# Redesigning a nanobody against FliS

The target is the flagellar protein FliS from Acidithiobacillus thiooxidans.

Target sequence: MHHTLKQSARDQSLDSIQETDFSLMQLGLEGVVAYLTRIQNALEHRDYVAKRVAVERAEQLVQHLLLHLGAETQKAVILRLDRLYRYLLLKLARCNMFNDMEALYGCEPIIADLRLEWAIVQGERRDEDVRFSRLIDFDDMLTG

Starting nanobody, numbered sequentially: EVQLVESGGGLVQAGGSLRLSCVASGIIFPNGFMAWYRQPPGNERDWVATILGGKTAYADSVKGRFTVSRDNAKNTLYLQMNSLEPEDTATYYCWDLDNDIWGQGTLVTVSS

Here is the predicted structure of the unmutated complex.
Amino acid sequence: MHHTLKQSARDQSLDSIQETDFSLMQLGLEGVVAYLTRIQNALEHRDYVAKRVAVERAEQLVQHLLLHLGAETQKAVILRLDRLYRYLLLKLARCNMFNDMEALYGCEPIIADLRLEWAIVQGERRDEDVRFSRLIDFDDMLTG
Amino acid sequence: EVQLVESGGGLVQAGGSLRLSCVASGIIFPNGFMAWYRQPPGNERDWVATILGGKTAYADSVKGRFTVSRDNAKNTLYLQMNSLEPEDTATYYCWDLDNDIWGQGTLVTVSS
Repeated sequence: MHHTLKQSARDQSLDSIQETDFSLMQLGLEGVVAYLTRIQNALEHRDYVAKRVAVERAEQLVQHLLLHLGAETQKAVILRLDRLYRYLLLKLARCNMFNDMEALYGCEPIIADLRLEWAIVQGERRDEDVRFSRLIDFDDMLTG
Repeated sequence: EVQLVESGGGLVQAGGSLRLSCVASGIIFPNGFMAWYRQPPGNERDWVATILGGKTAYADSVKGRFTVSRDNAKNTLYLQMNSLEPEDTATYYCWDLDNDIWGQGTLVTVSS
């Protein structure tokens, strides 16, 4: 069966995703979390100008990370990452449009899934205890 | 409007050092997300280093040789490049997330 080999040449984004890209993605996700904290604080204080700015910055960072992923990949794990980033953008849009705290809280499990998927791409062992510990610290992250 | 201007590029022999500067003509956020990228001749733009708050991250190809830092009083992001190799030859770009802007780039050429 040769039907997928020609397309795999264009789907070499995983081979081009190097250890350096993992460092960028990790620090980028920390940046997104920092903006989520700013969004939460702005919403809690009903500062809708600060909320809009923080949402726009979070969206810009997510879009930048998404561009580094490679839009033309066909590998299943890369497609799952792309979907998770786009779902994160949808949650951020709801925060901005409706001041929706539930959408904001919904970003945390998406970010946790992104960290897990990047660990799979990197070939690292799953660190489920560290991942769950970060989810349990949700209030500390969001109250910042 | 904020503009970023990179400087400090030039021709240097392998093993040498250069310090790149990225000066903002406007307000940049202290502790904000900023990064250095580079584009080797005929290749795509590659990530080099990022700074966010007190945290930094580096591409594996430059780790231990390059240091990113910033001086908020001067609105300047720095890239100290040591032990330069010919593979470091590229145009280096500065990016500021909070304003979503790129500089025009500064060319670094490392001869063997």

All structures and binding effects described here come from computation, not experiment.

## Round 1: Phe33 to Leu

The binder's Phe33, in CDR1, rested against the target's Leu61. With Leu there, predicted affinity decreased. No reliable binding pose emerged; the smaller side chain may have filled the space poorly.

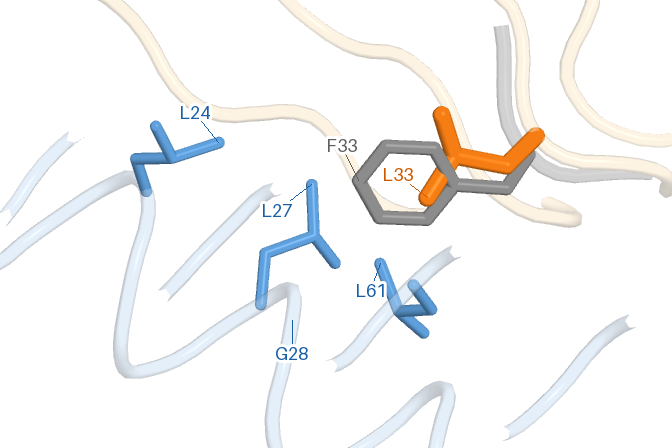
Phe33 to Leu near target Leu27 and Leu61, with the old side chain gray, the new one orange and target residues blue. The close-ups each come from a single predicted structure, whose polar contacts are dashed; a bond that most other predictions lack is treated as absent in the text.

## Round 2: Thr56 to Glu and Leu97 to Ile

Thr56 in CDR2 grazed the target's Leu27, while Leu97 in CDR3 lay against its Tyr35, Gln60 and Leu61. The modelled interaction got much weaker. Without a trustworthy pose, neither the added charge nor the altered branching could be singled out.

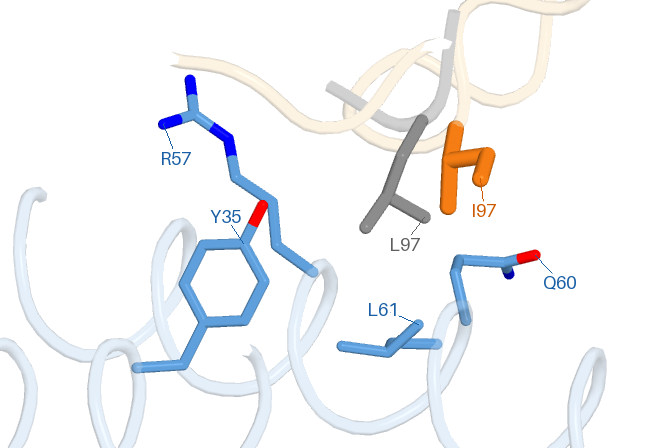
Leu97 to Ile beside target Tyr35, Arg57, Gln60 and Leu61.

## Round 3: Trp95 to Met and Asp100 to Tyr

These CDR3 residues touched the target's His64 and Gln60, respectively. Predicted affinity fell sharply, and the binder's placement became uncertain. Losing tryptophan's broad ring or crowding in a tyrosine could each have contributed.

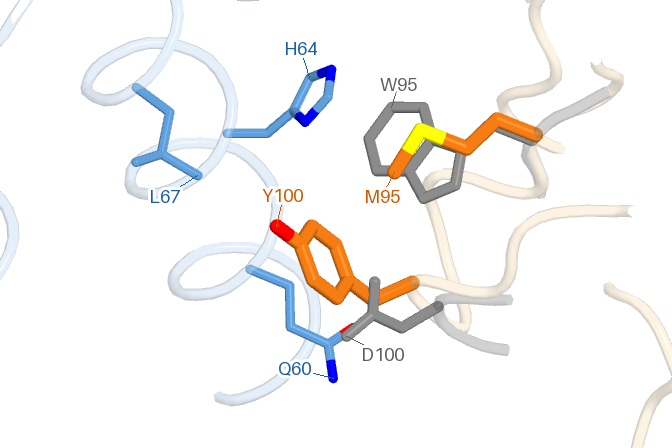
Trp95 to Met and Asp100 to Tyr, overlaid on the earlier pose near target Gln60 and His64.

## Round 4: Leu52 to Phe

Leu52 in CDR2 contacted the target's Leu27. This substitution strengthened the modelled interaction and was carried forward. Phe52 kept that contact and also reached target Gly31 and Ala34, whose small size probably left room for a ring against the helix. Elsewhere, the binder's Asp98 gained a salt bridge with target Arg57.

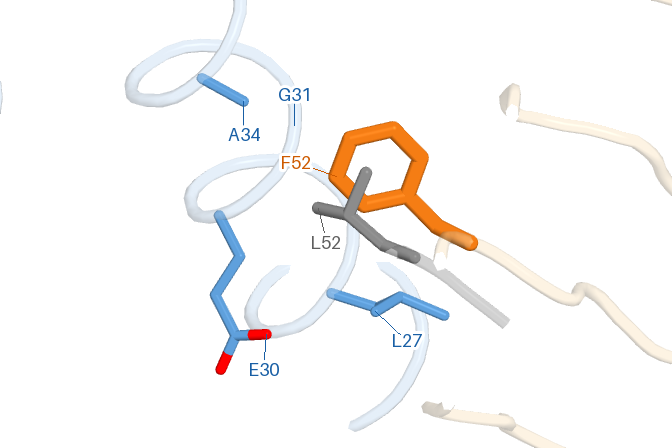
Leu52 to Phe beside target Leu27, Gly31 and Ala34.

## Round 5: Phe33 to Leu

Phe33, still against the target's Leu61, was replaced with Phe52 now present. Predicted affinity dropped far below that of the best design so far. No dependable pose was found, suggesting that the ring at 52 could not compensate for losing this one.

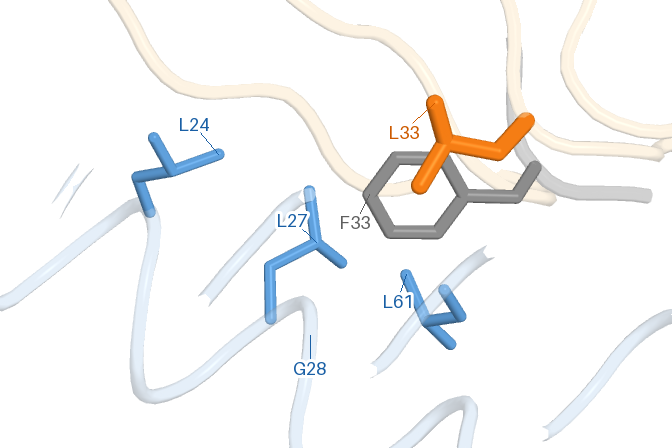
Phe33 to Leu near target Leu24, Leu27, Gly28 and Leu61.

## Round 6: Gly53 to Phe and Asp98 to Ser

Gly53 in CDR2 had no stable target contact. Asp98 in CDR3 hydrogen-bonded to the target's Tyr35 and formed the salt bridge with its Arg57. Together, the substitutions weakened the modelled interaction.

The binder shifted, and Phe53 only brushed target Arg38. Ser98 hydrogen-bonded to Arg57 but lost the Tyr35 bond and the charge pairing, a plausible cost, though either substitution could have mattered.

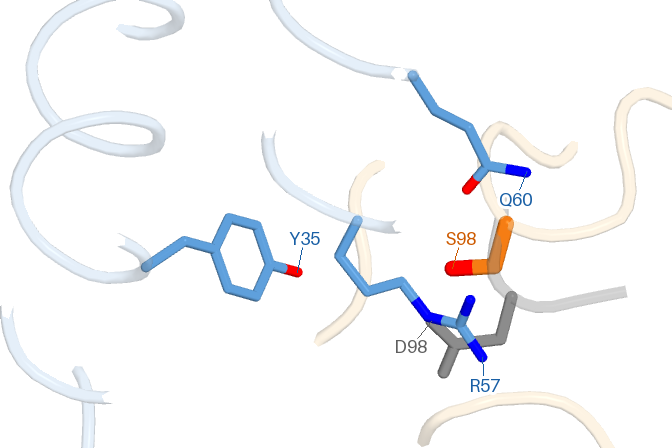
Asp98 to Ser beside target Tyr35 and Arg57.

## Round 7: Thr50 to Tyr and Asp98 to Ser

Thr50 in CDR2 sat against the target's Leu27, and Asp98 held its Tyr35 and Arg57. A large decrease in predicted affinity followed. No convincing pose remained to distinguish possible crowding by tyrosine from the loss of charge.

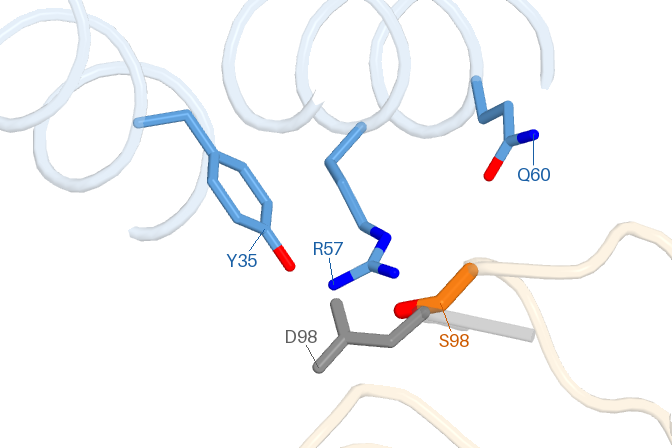
Asp98 to Ser near target Tyr35, Arg57 and Gln60.

## Round 8: Lys55 to Leu and Leu97 to Asn

Lys55 in CDR2 touched the target's Leu27 and formed a salt bridge with its Glu30. Leu97 lay against target Tyr35, Gln60 and Leu61. Predicted affinity increased, and both substitutions joined Phe52 in the best design so far.

In a shifted pose, Leu55 kept the Leu27 contact without the salt bridge, and the binder's Phe33 reached Leu27 too. Asn97 still touched Gln60 and Leu61, and hydrogen-bonded to the target backbone at Arg57 and Leu61. Its amide may have suited this partly polar spot, but neither substitution was tested alone.

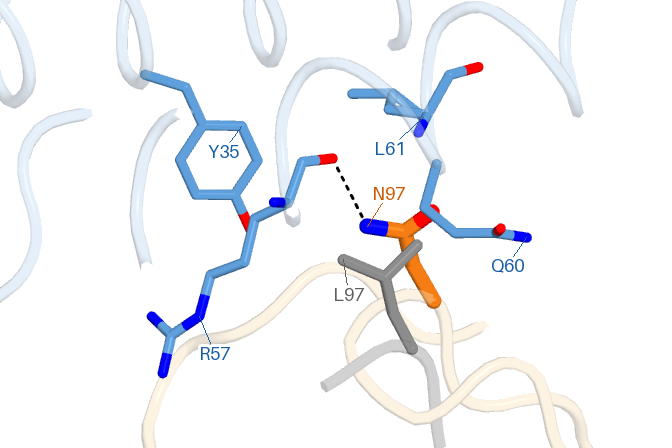
Leu97 to Asn beside target Arg57, Gln60 and Leu61.

## Round 9: Asp98 to Ser

This time Asp98, still bonded to the target's Tyr35 and Arg57, was changed alone. The modelled interaction became far weaker, with no reliable pose. Serine is shorter and neutral, so it probably could not replace a carboxylate that engaged both partners.

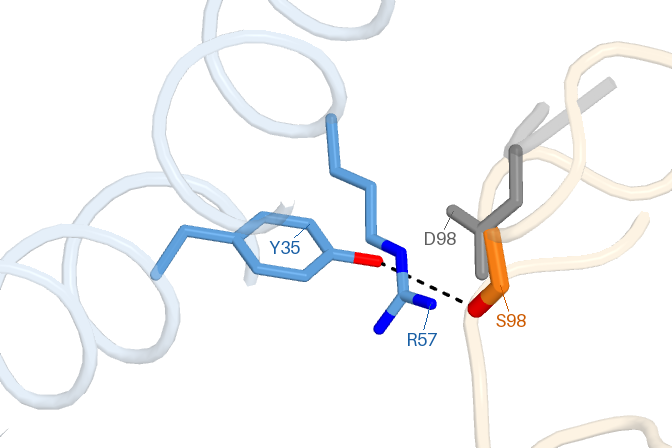
Asp98 to Ser near target Tyr35 and Arg57.

## Round 10: Ala59 to Val and Asp98 to Pro

Ala59 in CDR2 skimmed the target's Thr20, while Asp98 linked its Tyr35 and Arg57. Predicted affinity decreased steeply, and the pose was unresolved. Proline removes the charge and constrains the backbone, both plausible costs, but valine's share was unknown.

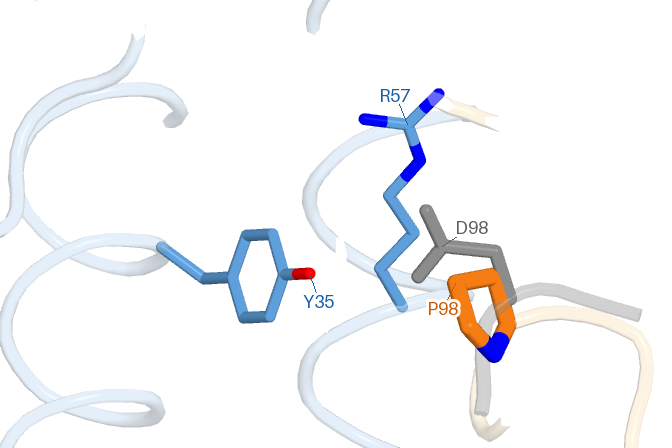
Asp98 to Pro, overlaid on the earlier pose beside target Tyr35 and Arg57.

## Round 11: Phe52 to Leu and Asp98 to Ser

Phe52 covered the target's Gly31 and Ala34, and Asp98 retained its bonds to target Tyr35 and Arg57. The pair of substitutions left the modelled interaction much weaker.

The binder moved: Leu52 met target Leu27 and Glu30 instead, and Ser98 made only glancing contact with Tyr35 and Arg57. Both losses likely contributed, since the single substitutions had favored Phe52 and Asp98.

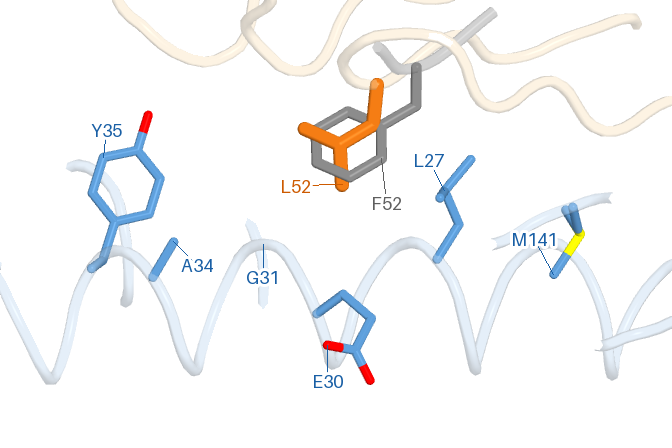
Phe52 to Leu near target Leu27, Glu30, Gly31 and Ala34.

## Round 12: Phe33 to Leu

By now, Phe33 touched the target's Leu27 and Gly28 as well as Leu61. Leucine lowered predicted affinity greatly. Again no credible pose emerged, consistent with this patch needing a broad, flat side chain rather than just a hydrophobic one.

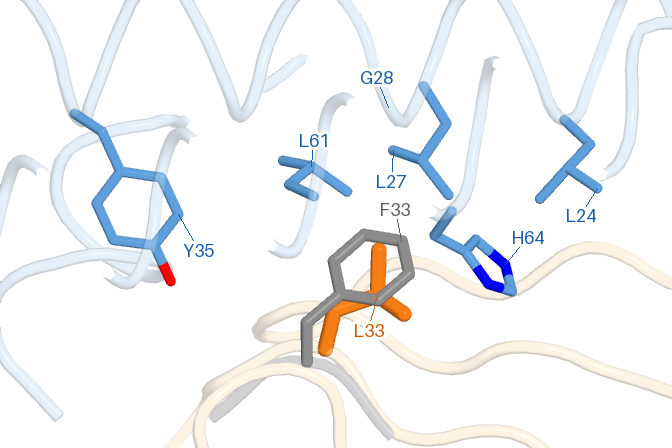
Phe33 to Leu among target Leu27, Gly28 and Leu61.

## Round 13: Phe29 to Trp and Phe33 to Ile

In CDR1, Phe29 leaned on the target's Arg57, and Phe33 on its Leu27, Gly28 and Leu61. The modelled interaction weakened markedly, leaving the pose in doubt. Isoleucine, like leucine, lacks the ring, although the larger Trp29 may also have interfered.

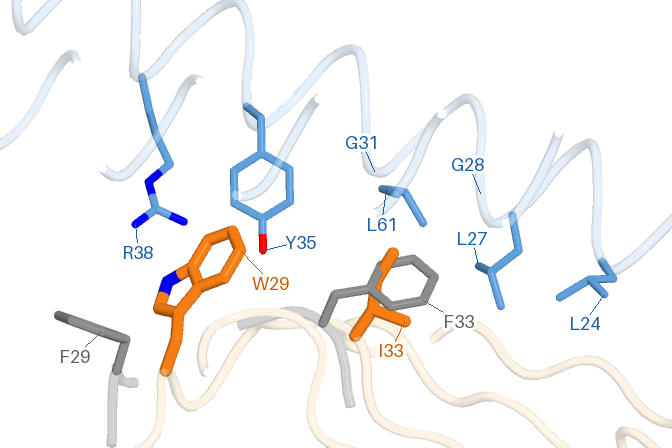
Phe29 to Trp and Phe33 to Ile near target Leu27, Tyr35 and Leu61.

## Round 14: Leu55 to Gln

Leu55 contacted the target's Leu27. With glutamine, predicted affinity rose, making this the best design so far.

Gln55 kept the same contact, so its own interactions did not explain the gain. The pose shifted, however: the backbone of binder Tyr58 hydrogen-bonded to target Ser23, and binder Asp60 no longer sat near the similarly charged target Glu19. Both changes may have helped.

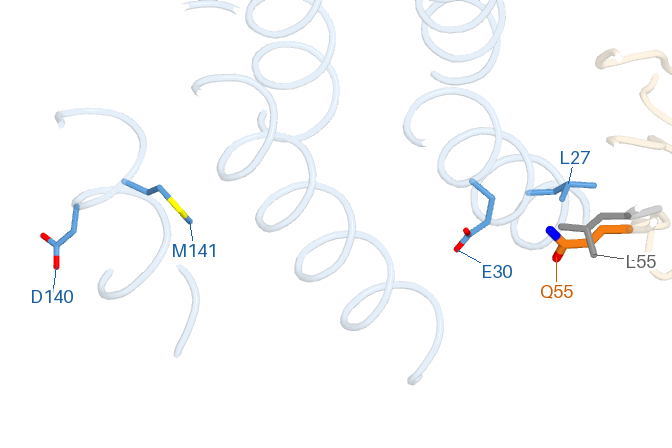
Leu55 to Gln beside target Leu27 and Glu30.

## Round 15: Asp98 to Ser

With Gln55 in place, Asp98 still bonded to the target's Tyr35 and Arg57. Serine made the modelled interaction far weaker.

Ser98 touched Arg57 but formed neither the salt bridge nor the Tyr35 hydrogen bond. The binder shifted, and its Arg45, Trp47 and Ala57 each lost a contact, suggesting that Asp98 helped position the whole interface.

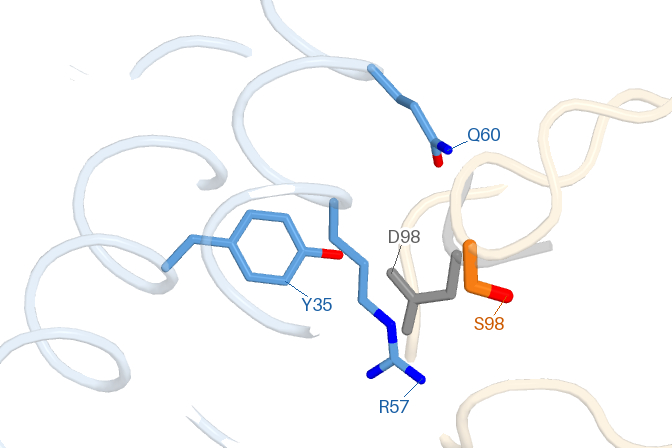
Asp98 to Ser alongside target Tyr35, Arg57 and Gln60.

## What FliS wants from a binder

The best design overall came from round 14 and carried Leu52 to Phe, Lys55 to Gln and Leu97 to Asn. Its predicted affinity was much higher than the starting nanobody's, with moderate confidence in the modelled interface.

Final sequence: EVQLVESGGGLVQAGGSLRLSCVASGIIFPNGFMAWYRQPPGNERDWVATIFGGQTAYADSVKGRFTVSRDNAKNTLYLQMNSLEPEDTATYYCWDNDNDIWGQGTLVTVSS

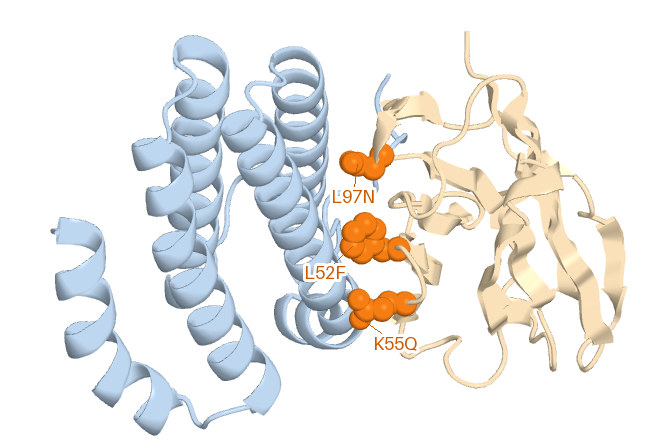
The final complex, with the target pale blue, the binder pale orange and side chains that differ from the start as orange spheres.

The predictions favor aromatic rings at binder positions 33 and 52: Phe33 against target Leu27, Gly28 and Leu61, and Phe52 over target Gly31 and Ala34. They also favor a negative charge at 98, where Asp engaged target Tyr35 and Arg57.

Neutral amides suited binder positions 55 and 97. Gln55 beat Leu directly, while Asn97 offered hydrogen bonds to the target backbone and Tyr35 but was only introduced in a pair. The binder's Tyr37, Trp47 and Trp95 added contacts around target Leu24 and His64, though their individual importance was not tested.

The predictions argue most clearly against trading either phenylalanine ring for leucine, or replacing Asp98 with serine.